# Mutating a helical minibinder against NusB

A lone tyrosine stands out among the phenylalanines and aliphatic side chains of a largely helical site on the target, the bacterial transcription antitermination protein NusB. A 63-residue minibinder faces this site with two helices. All structures, and the direction of every binding change, are computed predictions with no measurement behind them.

Target sequence: MSTKKSVFTDDPRHIARRVALATLFSWGFLSQNLDECQQYAESVIEAKDYDIDLAKFLIKGVTENIDTLDGFVGYVAREYPVEQMAKVDLIATRIALFEVMIAKNSPLKVAVDEAVLLAKEFGGDGSGKFVNGVLGSIAKLLNLG

Starting binder: MTSRERRREIRRARQKLKDAEEFQRQMRRRRERGGGSPTTDAMLRLLSVVIDKLREMIRRLER

Each design is built on and compared with the template, the best binder so far, which is initially the starting sequence.

## Design 1: R45->S + L47->M + V50->M

This combination is predicted to bind worse and is dropped. Binder S45 loses the arginine's hydrogen bond to the backbone of target V44. Both methionines keep the old contacts, and M50 adds target F25. The lost bond or the more flexible side chains could be responsible.

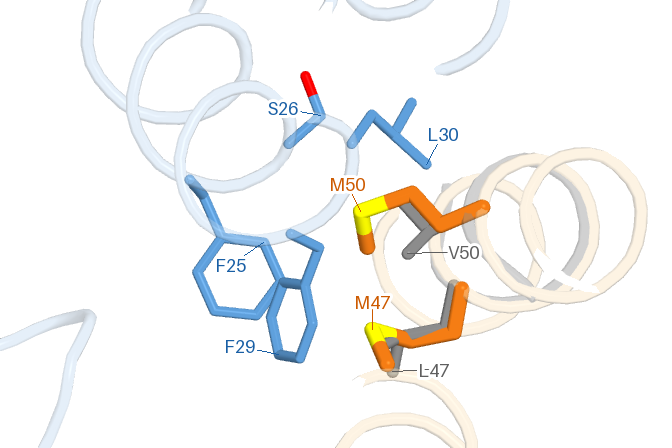
V50->M and L47->M, with old side chains in gray, new ones in orange, and target F25, S26, F29 and L30 in blue. Only one of the repeated predictions is pictured each time, with dashes for its possible hydrogen bonds; only those that persist from model to model count as bonds in the text.

## Design 2: F23->Y + V50->P

Predicted affinity falls sharply, so the template stays. Binder Y23 still rests on target F25, but P50 loses target S26 and F29, keeping only L30. Proline lacks a backbone NH and probably disturbs helix 2.

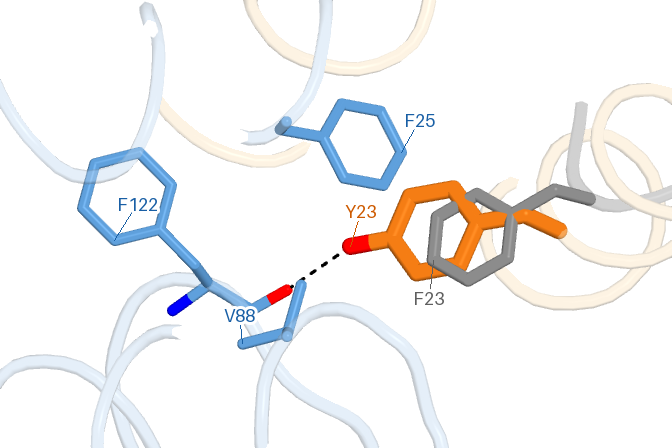
F23->Y beside target F25, V88 and F122.

## Design 3: P38->L + M43->Y + V50->I

Predicted affinity is about unchanged, and the template is kept. Binder L38 loses the proline's contacts with target V7 and F8, while Y43 retains target F25 and F122. Binder I50 holds the valine's partners and adds target F25. The mutations may each be tolerated, or may offset one another.

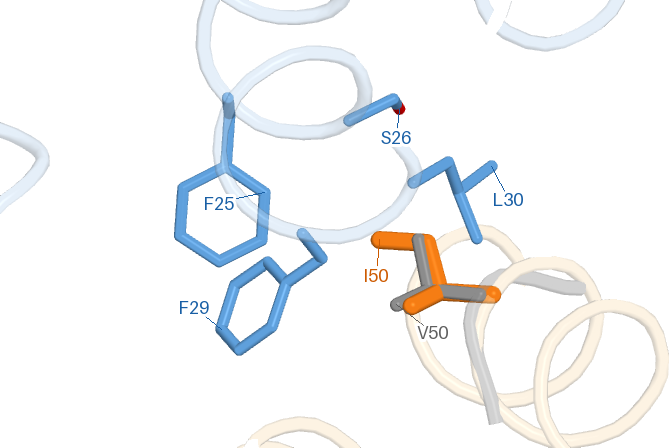
V50->I with target F25, S26, F29 and L30.

## Design 4: L46->M

This single mutation is predicted to destabilize the complex greatly and is discarded. Binder L46, on helix 2, spans target A22, F25, S26, Y40 and V44. Methionine gains target A41 but lets go of A22 and F25. Branched leucine appears to fill this hydrophobic pocket in a way that a linear chain of similar size cannot.

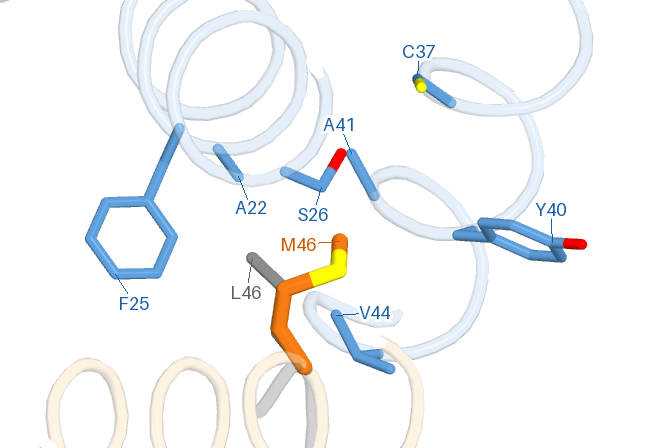
L46->M among target A22, F25, S26, Y40, A41 and V44.

## Design 5: R30->N + V49->A + K53->R

The design is predicted to bind far worse and is set aside. Binder N30 loses a hydrogen bond to the backbone of target G123, and A49 offers target Y40 a smaller side chain. Binder R53 trades its Y40 contact for a salt bridge with target E36. Any of these losses could contribute.

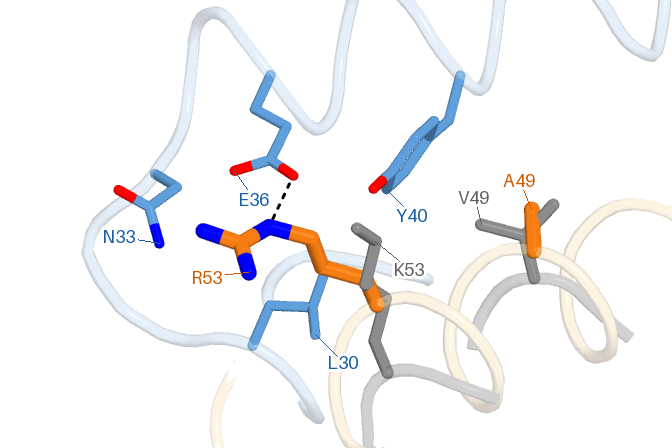
K53->R and V49->A near target L30, N33, E36 and Y40.

## Design 6: A20->S + V50->T

Predicted affinity falls steeply, leaving the template in place. There, binder A20 on helix 1 and V50 on helix 2 both touch target F29. The mutant cannot be placed reliably, so its contacts offer no explanation. Burying hydroxyl groups against a nonpolar patch is one plausible cost.

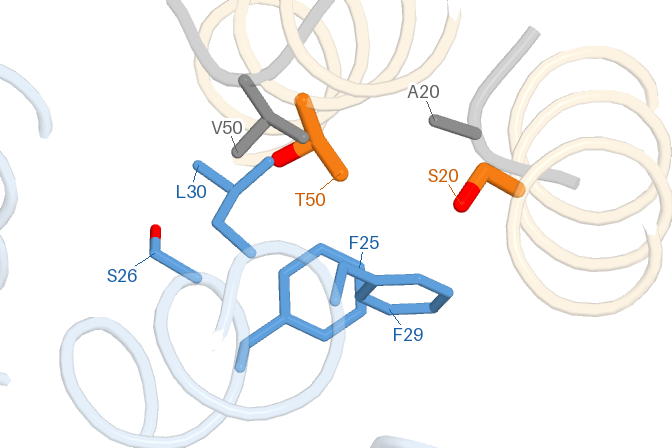
V50->T and A20->S with target F25, S26, F29 and L30.

## Design 7: A20->Y + V49->Y + V50->I

These mutations are predicted to destabilize the complex strongly, and none is kept. Binder Y20 adds target F25, and Y49 still meets only target Y40. Binder I50 loses target F29 and L30, which it holds in design 3, suggesting that the bulky tyrosines shift how the helices sit.

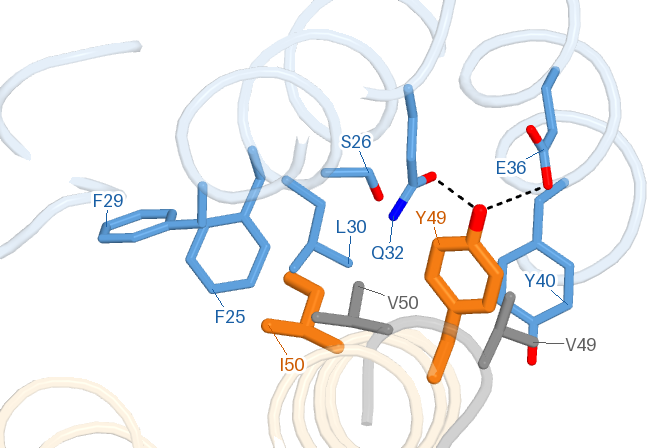
V50->I and V49->Y facing target F25, S26, F29, L30 and Y40.

## Design 8: P38->T + R45->A

The pair is predicted to bind about as well as the template, which stays. Binder T38 leaves target V7 and F8, while A45 touches target V44 without the arginine's hydrogen bond. These lost interactions seem dispensable, which points toward the methionines as the cost in design 1.

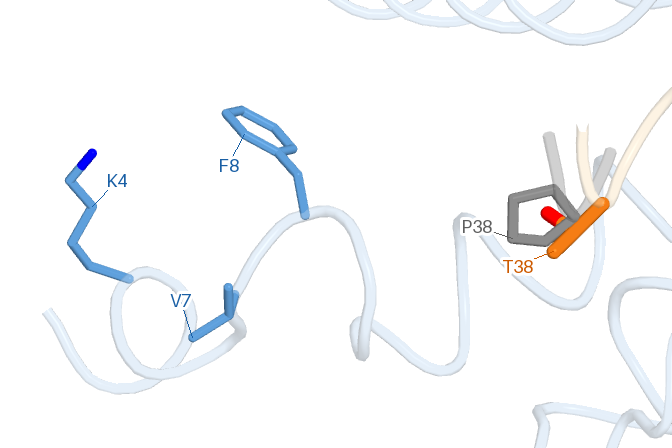
P38->T near target K4, V7 and F8.

## Design 9: F23->Q + R30->E + K53->Y

Predicted affinity hardly moves, and the design is not adopted. Binder Q23 keeps target F25 and adds F29, so an aromatic ring seems unnecessary here. Binder E30 loses the bond to target G123, and binder Y53 retains target L30 but not Y40.

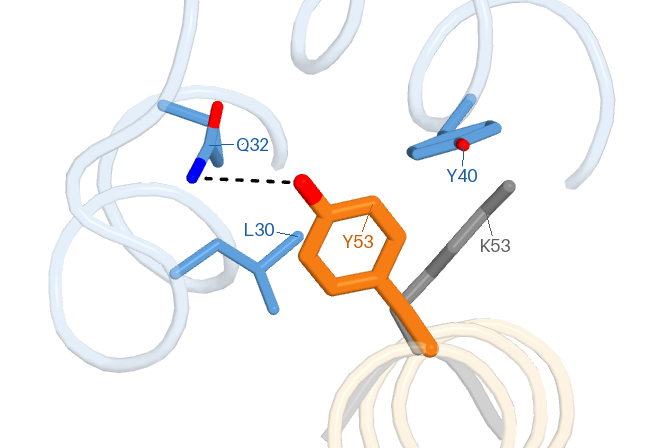
K53->Y beside target L30, Q32 and Y40.

## Design 10: V49->A

With V49->A alone, predicted affinity falls sharply, so valine remains. Both side chains touch target Y40, but alanine probably covers too little of the ring. A new salt bridge from binder K53 to target E36 does not compensate. This mutation could by itself account for design 5.

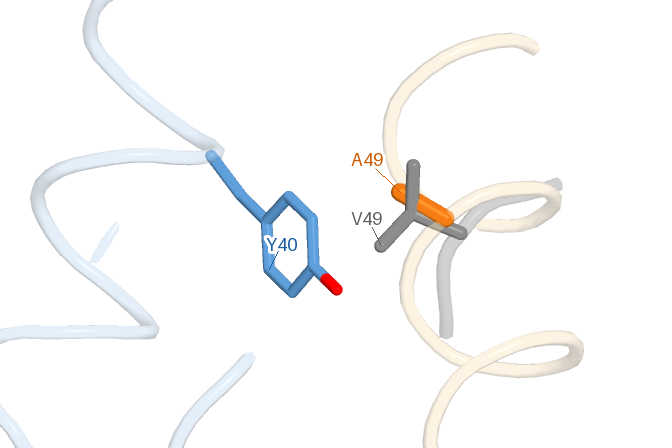
V49->A against target Y40.

## Design 11: V49->W

V49->W is predicted to stabilize the complex and enters the template. Where valine meets only target Y40, tryptophan also reaches L30, E36 and C37. Binder K53 exchanges target Y40 for the E36 salt bridge. That bridge also appears in design 10, so the indole's broader packing is the likelier source of the gain.

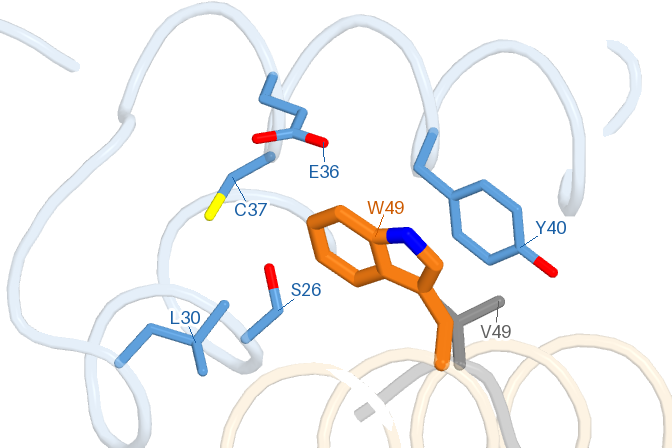
V49->W among target S26, L30, E36, C37 and Y40.

## Design 12: T39->G + A42->I

Predicted affinity rises, and both mutations join W49 in the template. Binder G39 gives up the threonine's packing against target F8, E121 and F122, but has a backbone-to-backbone hydrogen bond with E121. Binder I42 reaches target I45 and F122, whereas alanine touches V44. The larger hydrophobic side chain may help, as may a closer approach at glycine, but the two effects are not separated.

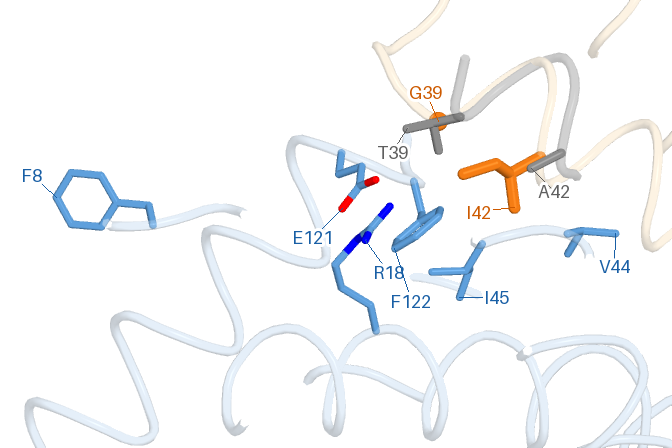
T39->G and A42->I with target F8, V44, I45, E121 and F122.

## Design 13: I42->Y + L46->F + M57->F

This aromatic set is predicted to bind worse and is dropped. Binder Y42 adds target V44, binder F46 adds target A41 and I45, and binder F57 only grazes target Q32. The added contacts do not explain the decline, though the rings may crowd a region already well filled.

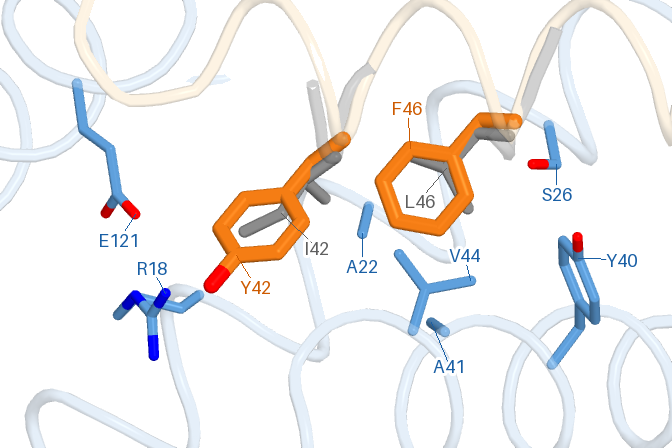
L46->F and I42->Y near target R18, A22, Y40, A41 and V44.

## Design 14: K16->M + S37->N + R45->I

Predicted affinity stays about level, and the template is unchanged. Binder M16 keeps target F29 but loses a hydrogen bond to the G28 backbone. In the binder's loop, N37 bonds to the backbone of target K120 instead of E121, while retaining G123. Binder I45 adds target Y40, with no evident net benefit.

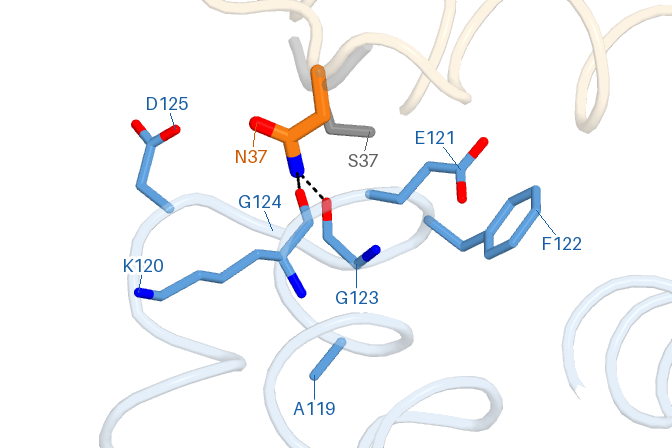
S37->N alongside target residues A119 through D125.

## Design 15: K16->A + F23->E + G34->E

The design is predicted to bind better and becomes the template. Unlike the glycine, binder E34 lies against target G124 and D125 and hydrogen bonds to the D125 backbone, despite the nearby like charge. Binder E23 keeps target F25 and K87 and adds F29. Its charge may suit that lysine, although no salt bridge appears. Binder A16 loses the bond to target G28, while binder R30 gains packing against target G123 and G124. A firmer hold on this target loop is plausible, but no single mutation can be credited.

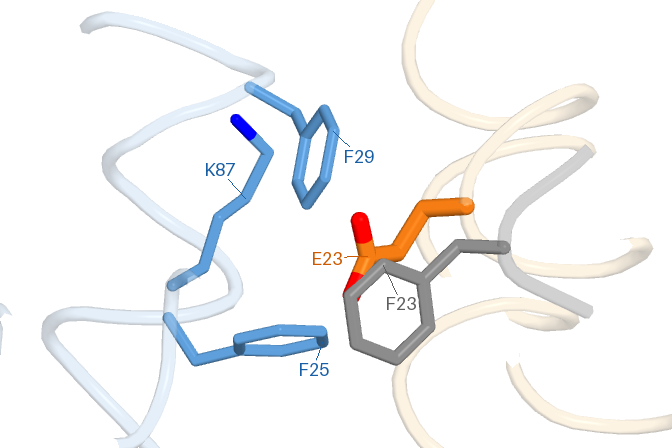
F23->E with target F25, F29 and K87.

## Design 16: D19->Y + A20->M + K53->H

Predicted affinity falls steeply, and the template stands. Binder Y19 adds target K87 and binder M20 adds target F25, perhaps displacing binder E23, which loses target F29 and K87. Binder H53 touches target L30 but forfeits the salt bridge with E36.

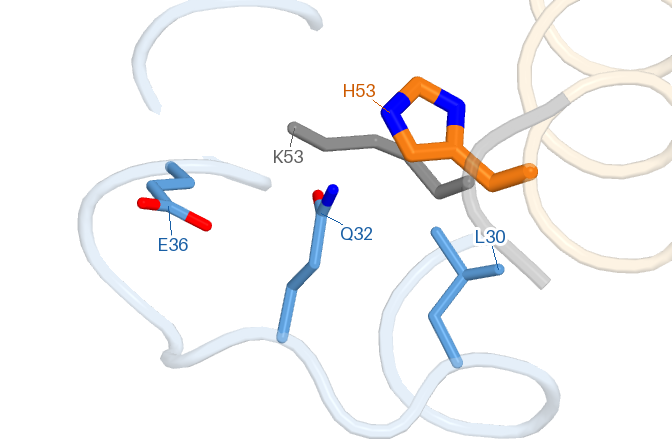
K53->H near target L30, Q32 and E36.

## The resulting binder

Design 15 is the best overall and is predicted to bind far better than the start. It carries K16->A + F23->E + G34->E + T39->G + A42->I + V49->W.

Final binder: MTSRERRREIRRARQALKDAEEEQRQMRRRREREGGSPGTDIMLRLLSWVIDKLREMIRRLER

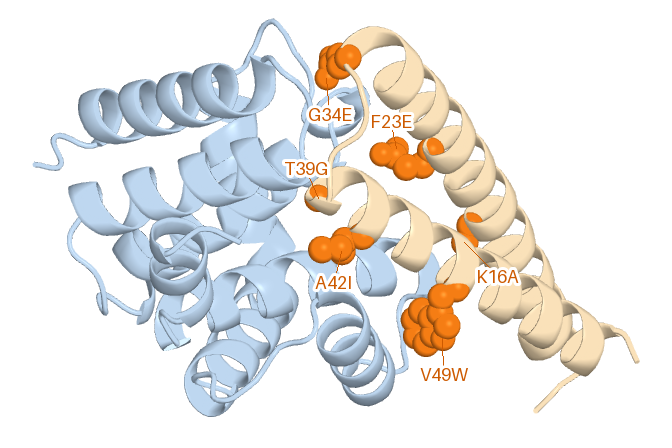
The final complex, with the target in pale blue, the binder in pale orange, and side chains that differ from the start as orange spheres.

## What this target wants from a binder

The predictions favor a closely fitted hydrophobic face on binder helix 2. Single mutations give the clearest guidance: leucine at 46 to span target A22, F25 and Y40, and tryptophan at 49 to extend from target Y40 to L30, E36 and C37. Binder I42, M43, L47, V50 and L54 complete this face with medium-sized nonpolar side chains.

At the edges, the favored design is polar. Binder R30 and E34 hydrogen bond to the target backbone from F122 to D125, and binder K53 pairs with target E36. Binder positions 16, 23, 38 and 45 appear permissive.

The predictions argue against methionine at binder position 46 and alanine at 49. With less certainty, because the mutations come in combinations, they also disfavor proline or threonine at 50, aromatic rings at both 42 and 46, and larger replacements for the alanine at 20 that sits against target F29.